Designing a nanobody against a tRNA 2-thiouridine-synthesizing protein

Our target is a tRNA 2-thiouridine-synthesizing protein from Pseudoalteromonas ulvae, or possibly one domain of it: MTLHIISKTSQHVPLDKIKPIVSSNDTVLLIADACYDFARYQQINSQQLLLLAPDATARLSTDDLAQLNTITHSQWVELTLTHQQIISW

Our starting binder is a nanobody of 126 residues: QVQLVESGGGLVQPGGSLRLSCAASGSISRVLFTGWYRQAPGKQRELVAHIFDDGRTYYADSVKGRFTISRDNAKNTVYLQMNSLKPEDTAVYYCNELHEDEDSWDEFMPKLEISWGQGTQVTVSS

Backbone model:
């Protein structure tokens, strides 16, 4: 299982190159400005798509947040400790 | 490889202070965050504080207002200033670091690695 951390909007991240690399057993975590593009990143076939709660709350509407899975900082650290590999995009 | 060494632990009375150091050495690469954790006997390891490469910090609720994490980039050292210590702060304190793996061949997709220190004992007792 791999944790994929994305911090940039999809304009600065080659989504076509990311999609074939992400396994359906992998986790995708959006932080910082990547949270703005959650809809684009939902196209990635992963086990789950997560957003860092402070970053998502600062950037997204309440309606958008209601449909998304956010995590705390503590949960982010747990993900890094439980995944065999971590990739930053 | 990155090596982390904690120091600054010891025995202190309730209300006292300690400053822990997490010194990094070896192949220094891009560091995304450094964190402090603690584990009391018979308990699970818990996150205490984090500092990110952009300077943002995080604290567990149990230590907010009492503990401060900081970084000295010139010394490759992260500190945990612990004030107003309580008996429940007694634990082994560990630091870790999430950093780029220097063996990654793909600059487009840098792999990250976690390194851990060996721990330093903090005991708060009358």
């Amino acid at each position: 299982m791999t944790l994929h951390i994305i911090s940039k909007t999809s304009q600065h991240v080659p989504l076509d190159k990311i999609k074939p690399i992400v396994s359906s057993n992998d986790t995708v975590l959006l932080i910082a400005d990547a949270c703005y593009d959650f809809a684009r990143y939902q196209q990635i076939n992963s086990q789950q798509l997560l957003l860092l709660a402070p970053d998502a709350t600062a950037r997204l509407s309440t309606d958008d947040l209601a449909q998304l899975n956010t995590i705390t900082h503590s949960q982010w650290v747990e993900l890094t400790l439980t995944h065999q590999q971590i990739i930053s995009w | 490889q990155v090596q982390l060494v904690e120091s600054g632990g010891g025995l202190v009375q309730p209300g006292g202070s300690l400053r822990l150091s997490c010194a990094a050495s070896g192949s220094i690469s891009r560091v995304l965050f450094t964190g402090w954790y603690r584990q009391a006997p018979g308990k699970q390891r818990e996150l205490v504080a984090h500092i990110f490469d952009d300077g943002r910090t995080y604290y567990a609720d149990s230590v907010k207002g009492r503990f401060t994490i900081s970084r000295d980039n010139a010394k490759n050292t992260v500190y945990l200033q612990m004030n107003s210590l309580k008996p429940e702060d007694t634990a082994v304190y560990y630091c870790n670091e999430l950093h780029e793996d220097e063996d990654s061949w793909d600059e487009f997709m840098p792999k990250l690695e976690i390194s851990w220190g060996q721990g330093t004992q903090v005991t708060v007792s009358s």

The site has two main parts. One is a helical face bearing target residues H73, S74, W76, V77, T80 and L81, with D55 nearby. The other is a target strand running from Q85 to W89, with neighbours that include I5, I31, V13, P14 and K17. We number each chain sequentially, without an antibody scheme, and call the best design so far the incumbent. All the structures and binding effects are computed, and it would take experiments to confirm them.

We begin in the binder's third binding loop, CDR3, where K111I is predicted to make binding no different. The starting design cannot be placed reliably on the target, so we have no lysine contacts to compare. The isoleucine only grazes target Q85 and I86, apparently too little to reward a hydrophobic side chain. We keep the starting design.

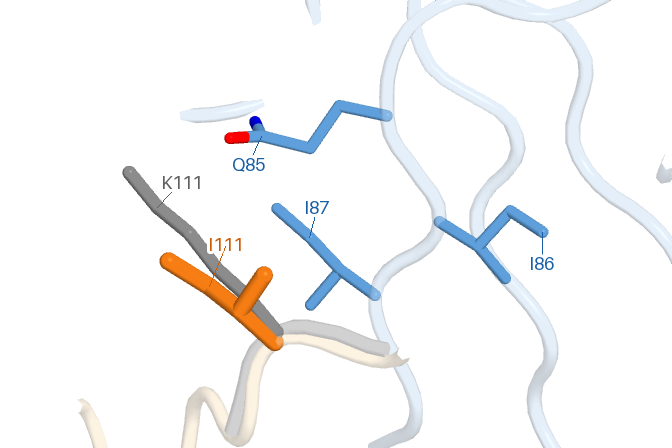
K111I near target Q85, I86 and I87, with the old side chain in gray, the new one in orange and target residues in blue. Each close-up shows one of several predicted models, with close polar atoms joined by dashes; the text follows the consensus of the predictions, so the two can differ.

The variant carrying F33I, in CDR1, is predicted to underperform the incumbent. An aromatic ring gives way to a smaller, branched side chain. Neither design settles into a dependable position on the target, so contacts cannot explain the loss, and we leave this replacement behind.

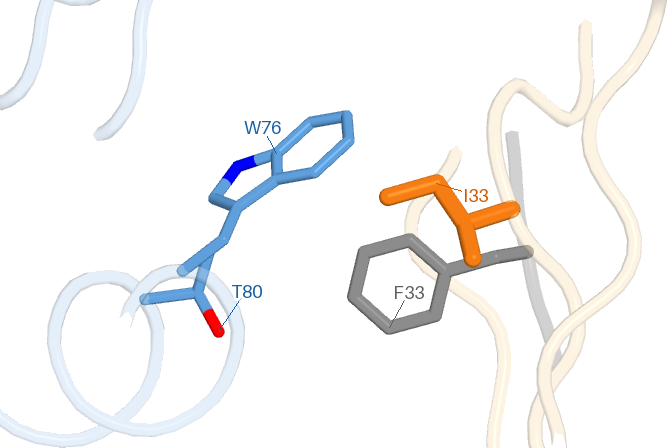
F33I beside target W76 and T80.

For F33Y, at the same position, computed affinity improves over the incumbent. Where there was no reliable placement, the tyrosine now rests against target V77 and T80 and forms a hydrogen bond to T80. Tyrosine differs from phenylalanine only by a hydroxyl, so we can infer that this part of the helix suits a ring with a polar tip. This variant becomes the incumbent.

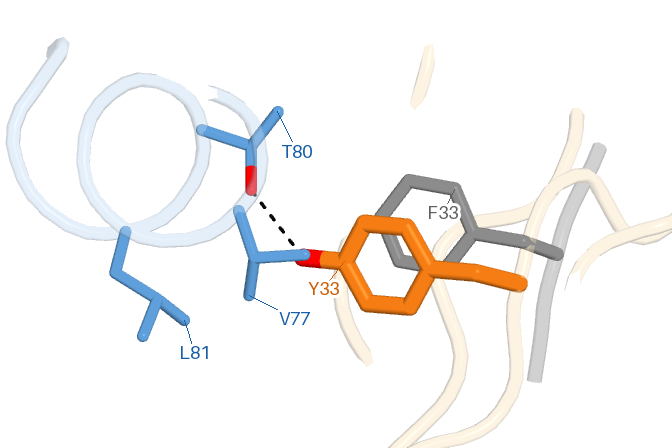
F33Y beside target V77, T80 and L81.

Combining Y58D in CDR2 with L112Q and I114V in CDR3 makes predicted binding far weaker. In the incumbent, binder Y58 lies against target H73, and binder I114 against target T80 and L81. Binder L112 pairs its backbone with target I86 while packing against I86 and S88. With the replacements, the complex loses its defined arrangement. Each removes nonpolar surface, but this variant alone cannot tell us which is responsible. We keep none of them.

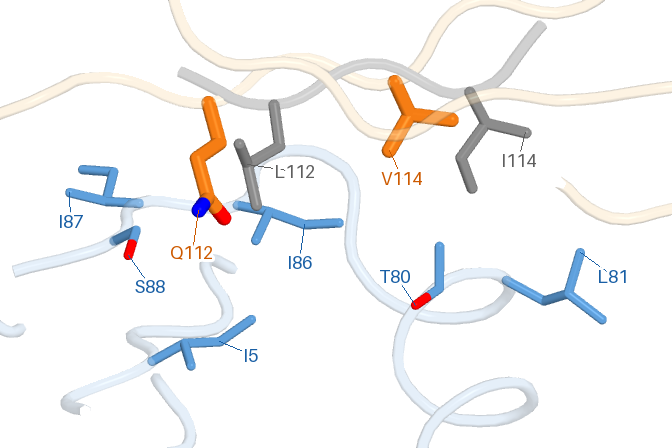
L112Q and I114V among target I5, T80, L81, I86 and S88.

The binder carrying F108Y, in CDR3, is expected to match the incumbent in binding the target. The phenylalanine sits against target W89, whereas the tyrosine only brushes target K17 and W89. In this setting the added hydroxyl seems to find nothing useful to do, and the incumbent stands.

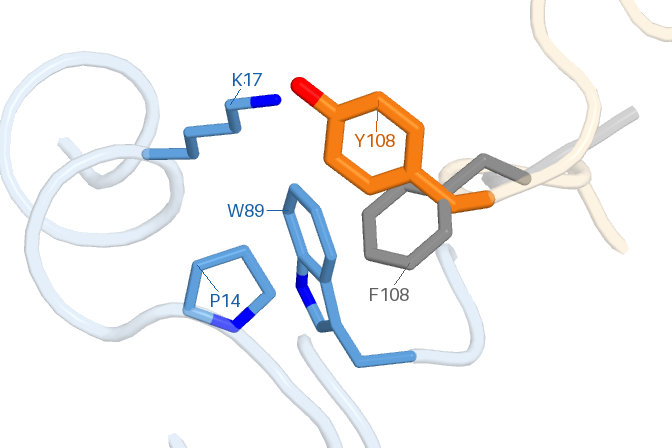
F108Y near target P14, K17 and W89.

With L112Q on its own, predicted affinity falls far below the incumbent's. The leucine's backbone bond to target I86 and its packing against I86 and S88 give way to a complex with no trustworthy placement. Glutamine has the same backbone groups, so the likely trouble is its polar side chain, which may fail to seat the loop against the strand. This replacement would be enough to account for the triple variant's loss, though that does not clear the other two. The leucine stays.

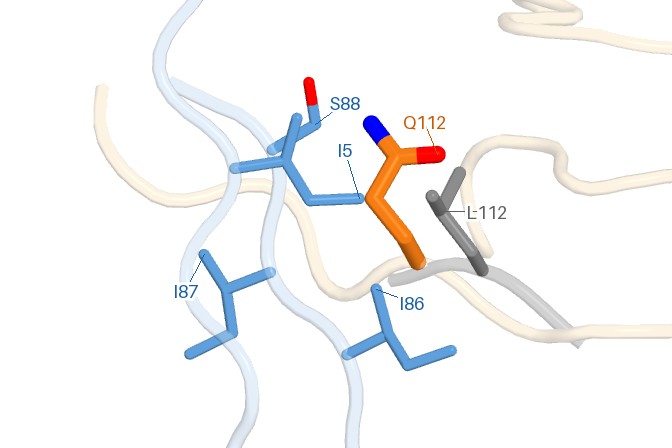
L112Q beside target I5, I86, I87 and S88.

L98I, near the start of CDR3, makes modelled binding far weaker. The leucine presses against target T80, and with isoleucine the binder no longer docks convincingly. These side chains are isomers of similar hydrophobicity, which points to shape. Isoleucine branches right beside the backbone, where it may crowd its neighbours or shift the base of the loop. We retain the leucine.

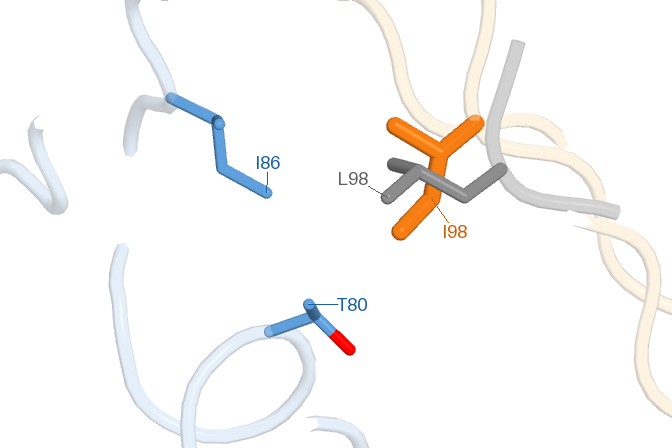
L98I beside target T80 and I86.

The variant carrying Y58F, in CDR2, is predicted to bind about as well as the incumbent. The tyrosine's packing against target H73 is exchanged for a glancing contact with target S74. Neither the hydroxyl nor that packing appears essential, but there is no gain to carry forward.

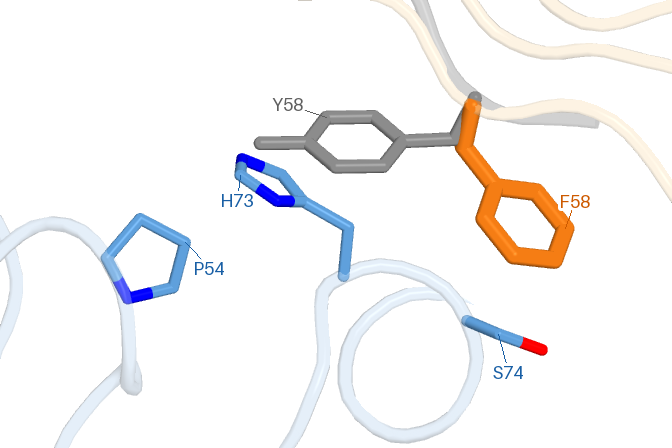
Y58F near target P54, H73 and S74.

For R56A, also in CDR2, expected affinity rises above the incumbent's. The arginine forms a salt bridge with target D55, while the alanine only skims target H73. Binder D54 also ends up close to target D55, bringing like charges together. Both changes would ordinarily look unfavorable, so the contacts do not explain the gain. Perhaps removing a long, flexible side chain lets the loop sit more comfortably. We carry R56A forward alongside F33Y.

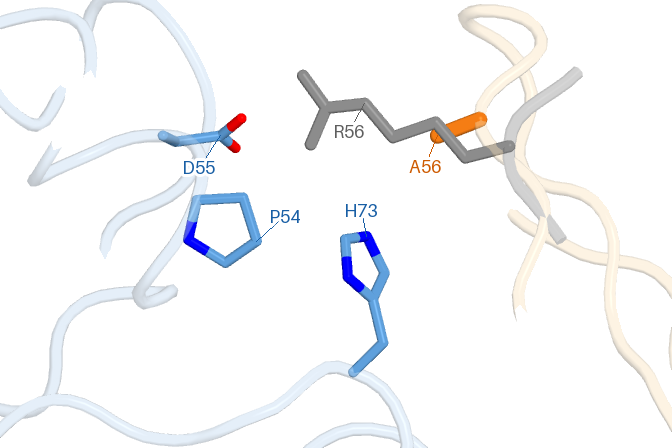
R56A near target P54, D55 and H73.

Applied to this new incumbent, F108Y makes predicted binding stronger. Here the phenylalanine lies against target K17, and the tyrosine makes only faint contact with target I21 and W89, which offers no clear reason for the improvement. Notice that the same replacement was neutral before R56A, so its effect seems to depend on the rest of the binder. This time we keep it.

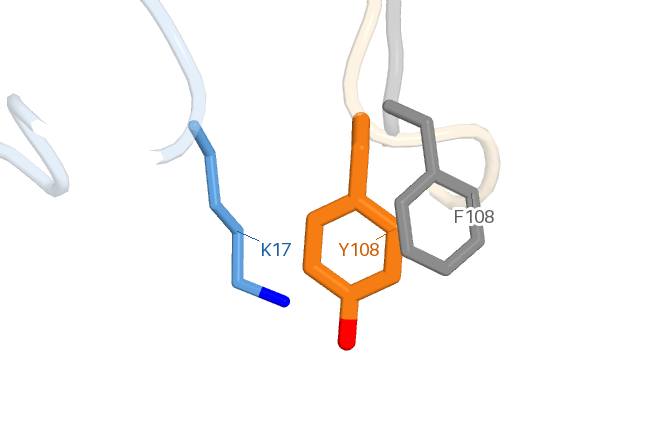
F108Y beside target K17.

The binder carrying L32Y in CDR1, with Y108H and I114T in CDR3, is predicted to underperform the incumbent by a wide margin. At binder position 32, tyrosine keeps the leucine's contact with target W76 and adds I31. The histidine at 108 loses the light touch on target I21 and W89, and the threonine at 114 loses the isoleucine's packing against target T80, L81 and I86. Neither finds a lasting partner.

Elsewhere, binder M109 gains contact with target W89, but binder R30, Y37 and P110 lose interactions with target S88, L81 and I87, respectively. A smaller, polar residue at 114 could plausibly loosen the interface, although we cannot separate the three effects. We discard the whole set.

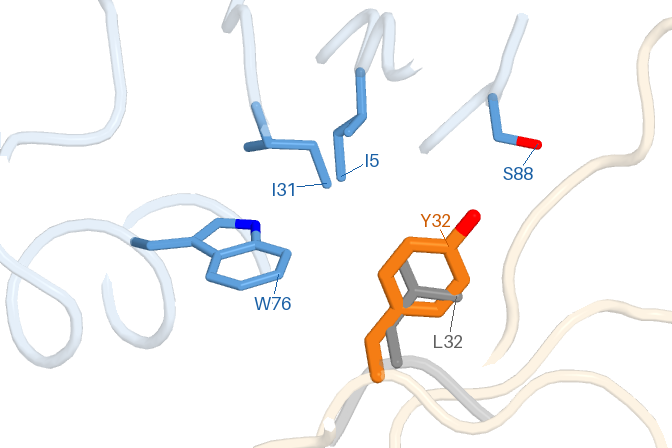
L32Y among target I5, I31, W76 and S88.

With P110A, in CDR3, computed affinity improves on the incumbent's. The proline lies across target I87, S88 and W89 and shares a backbone hydrogen bond with S88. Alanine keeps only that bond, but its neighbours rearrange. Binder Y108 now packs against target P14 and W89, and binder M109 against W89. Meanwhile binder R30 loses its hydrogen bond to target S88, and binder K111 leaves target Q85. Releasing proline's constraint on the backbone may let the loop fit better around the end of the strand. This is our new incumbent.

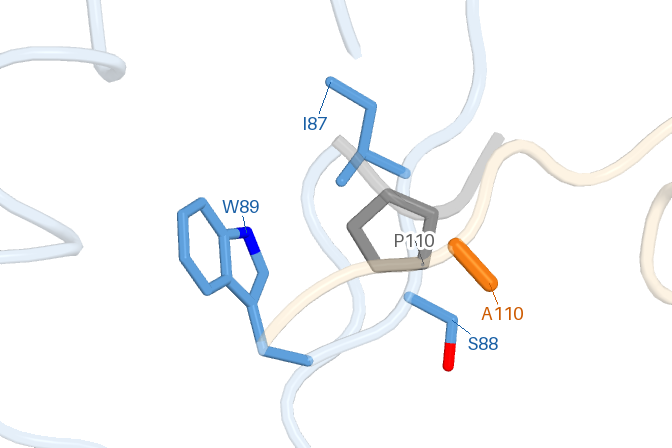
P110A along target I87, S88 and W89.

Next door, M109S leaves predicted binding about the same. Methionine contacts target I87 and W89, while serine reaches only W89, and binder A110 gains a further hydrogen bond to target S88 through its backbone. That bond may offset the lost packing. The incumbent keeps its methionine.

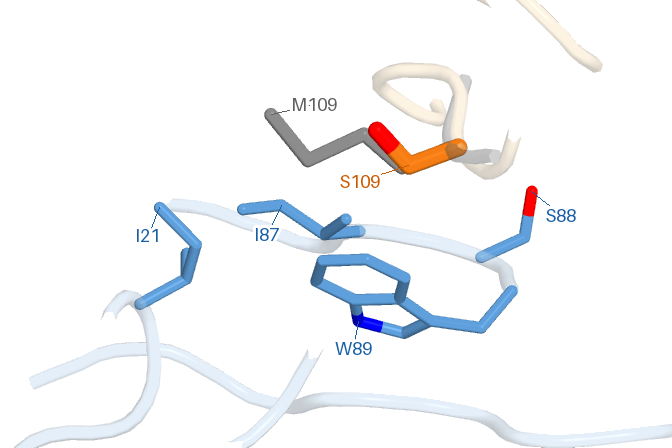
M109S near target I21, I87, S88 and W89.

The variant carrying L98M is expected to bind less well than the incumbent. Leucine touches target T80, while methionine reaches target W76, T80 and I86, so wider contact need not mean a better fit. Methionine's flexibility may carry a cost. Taken with the isoleucine result, this suggests that the base of CDR3 favors leucine's particular shape, and we leave it in place.

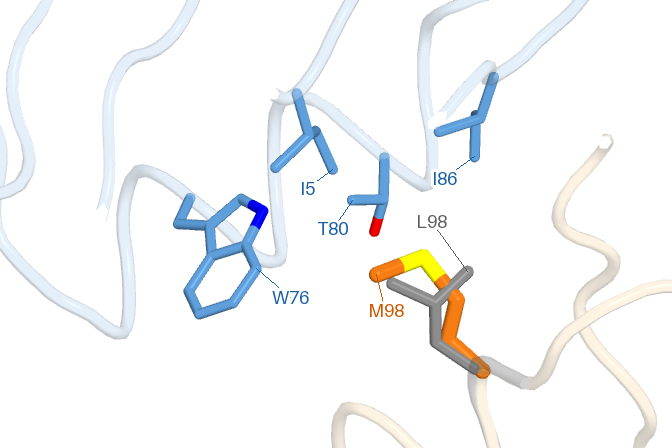
L98M among target I5, W76, T80 and I86.

For L32E, in CDR1, modelled affinity holds at about the incumbent's level. The leucine rests on target W76, which the glutamate hardly reaches. Trading a hydrophobic contact for a charge costs little here, perhaps because the carboxylate can stay in water. The incumbent is unchanged.

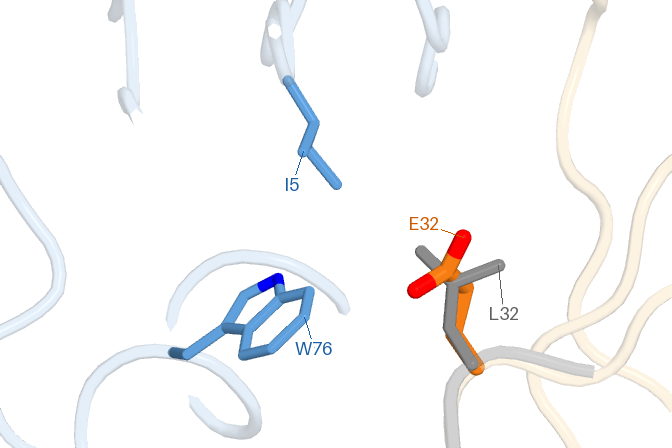
L32E beside target I5 and W76.

Back in CDR2, Y58H makes no real difference to predicted binding. The tyrosine by now only brushes target S74, and histidine turns that into a hydrogen bond. However, Y37 in the binder's framework loses its packing against target L81. The two effects may cancel, and we do not adopt the replacement.

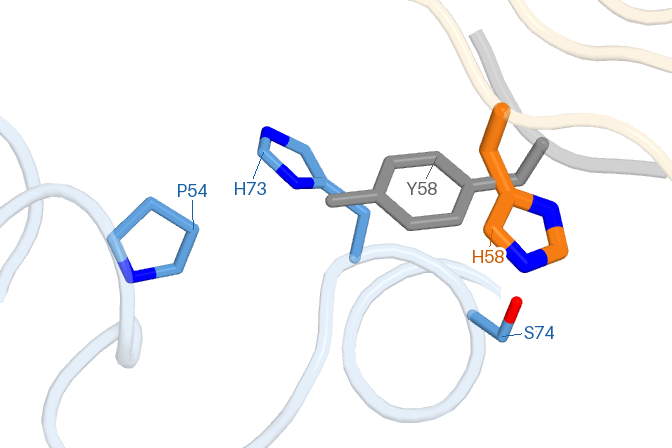
Y58H near target P54, H73 and S74.

The binder carrying Y108A is predicted to fall short of the incumbent in binding. This CDR3 tyrosine now nestles among target V13, P14, K17 and W89, whereas alanine merely grazes target S88 and W89. A methyl group presumably cannot fill the space that the ring occupies. We keep the tyrosine.

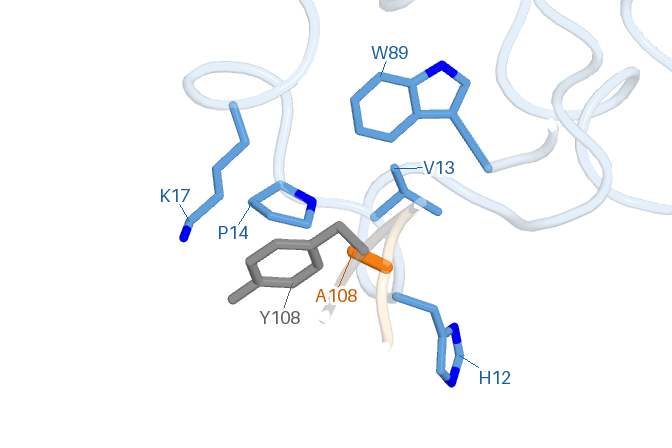
Y108A among target H12, V13, P14, K17 and W89.

With L32F, Y58D and M109S together, one in each binding loop, predicted affinity improves over the incumbent. Phenylalanine at binder position 32 keeps the leucine's contact with target W76 and extends to target I31. Aspartate at 58 forms a hydrogen bond to target S74, which the tyrosine only brushed. Serine at 109 retains target W89 but gives up I87, and binder I114 loses contact with target I86.

A ring suits the nonpolar patch, and a carboxylate suits a serine hydroxyl. Since M109S alone was neutral, the gain probably involves one or both of the other replacements, but we cannot credit either individually. We keep all three.

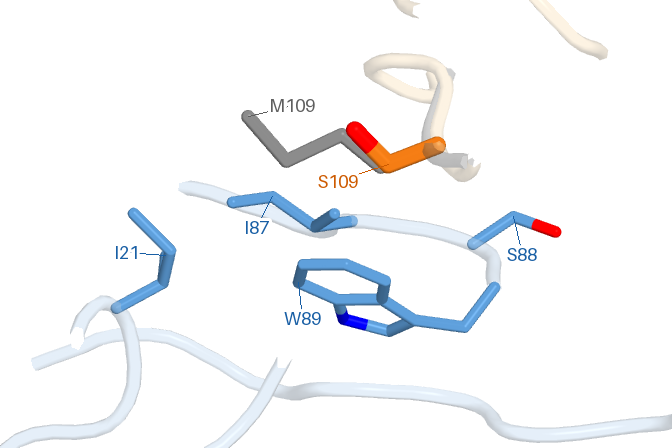
M109S beside target I21, I87, S88 and W89.

That variant is the best design overall, with far stronger predicted binding than the start and a confidently modelled interface. It carries L32F, F33Y, R56A, Y58D, F108Y, M109S and P110A, giving this sequence: QVQLVESGGGLVQPGGSLRLSCAASGSISRVFYTGWYRQAPGKQRELVAHIFDDGATDYADSVKGRFTISRDNAKNTVYLQMNSLKPEDTAVYYCNELHEDEDSWDEYSAKLEISWGQGTQVTVSS

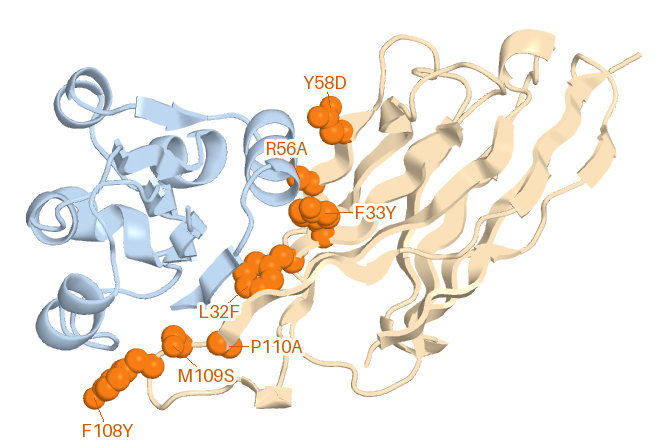
The whole final complex, with the target in pale blue, the binder in pale orange and side chains that differ from the start as orange spheres.

So what does this target want from a binder? Along its strand, the predictions favor a CDR3 that pairs backbone to backbone, with binder A110 bonded to target S88 and binder L112 to target I86. They favor a hydrophobic leucine at 112, alanine over proline at 110, and a large aromatic at 108, where tyrosine spans target V13, P14, K17 and W89. Binder position 109 tolerates a small, polar residue.

On the helical face, they favor tyrosine at binder position 33, packing and hydrogen bonding at target T80, with binder L98 and I114 supplying nonpolar contact alongside. Binder F52 covers target H73, W76 and V77, though no variant tests it. At binder position 56, alanine is preferred to arginine, even at the price of a salt bridge. Positions 32 and 58 are more forgiving, and the best combination puts a ring against target I31 and W76 and a hydrogen bond partner beside target S74.

The predictions argue against putting polar glutamine at binder position 112, swapping leucine for isoleucine or methionine at 98, and removing the ring at 33 or 108. Shrinking binder I114 also deserves caution, although its replacements appear only in combination with others.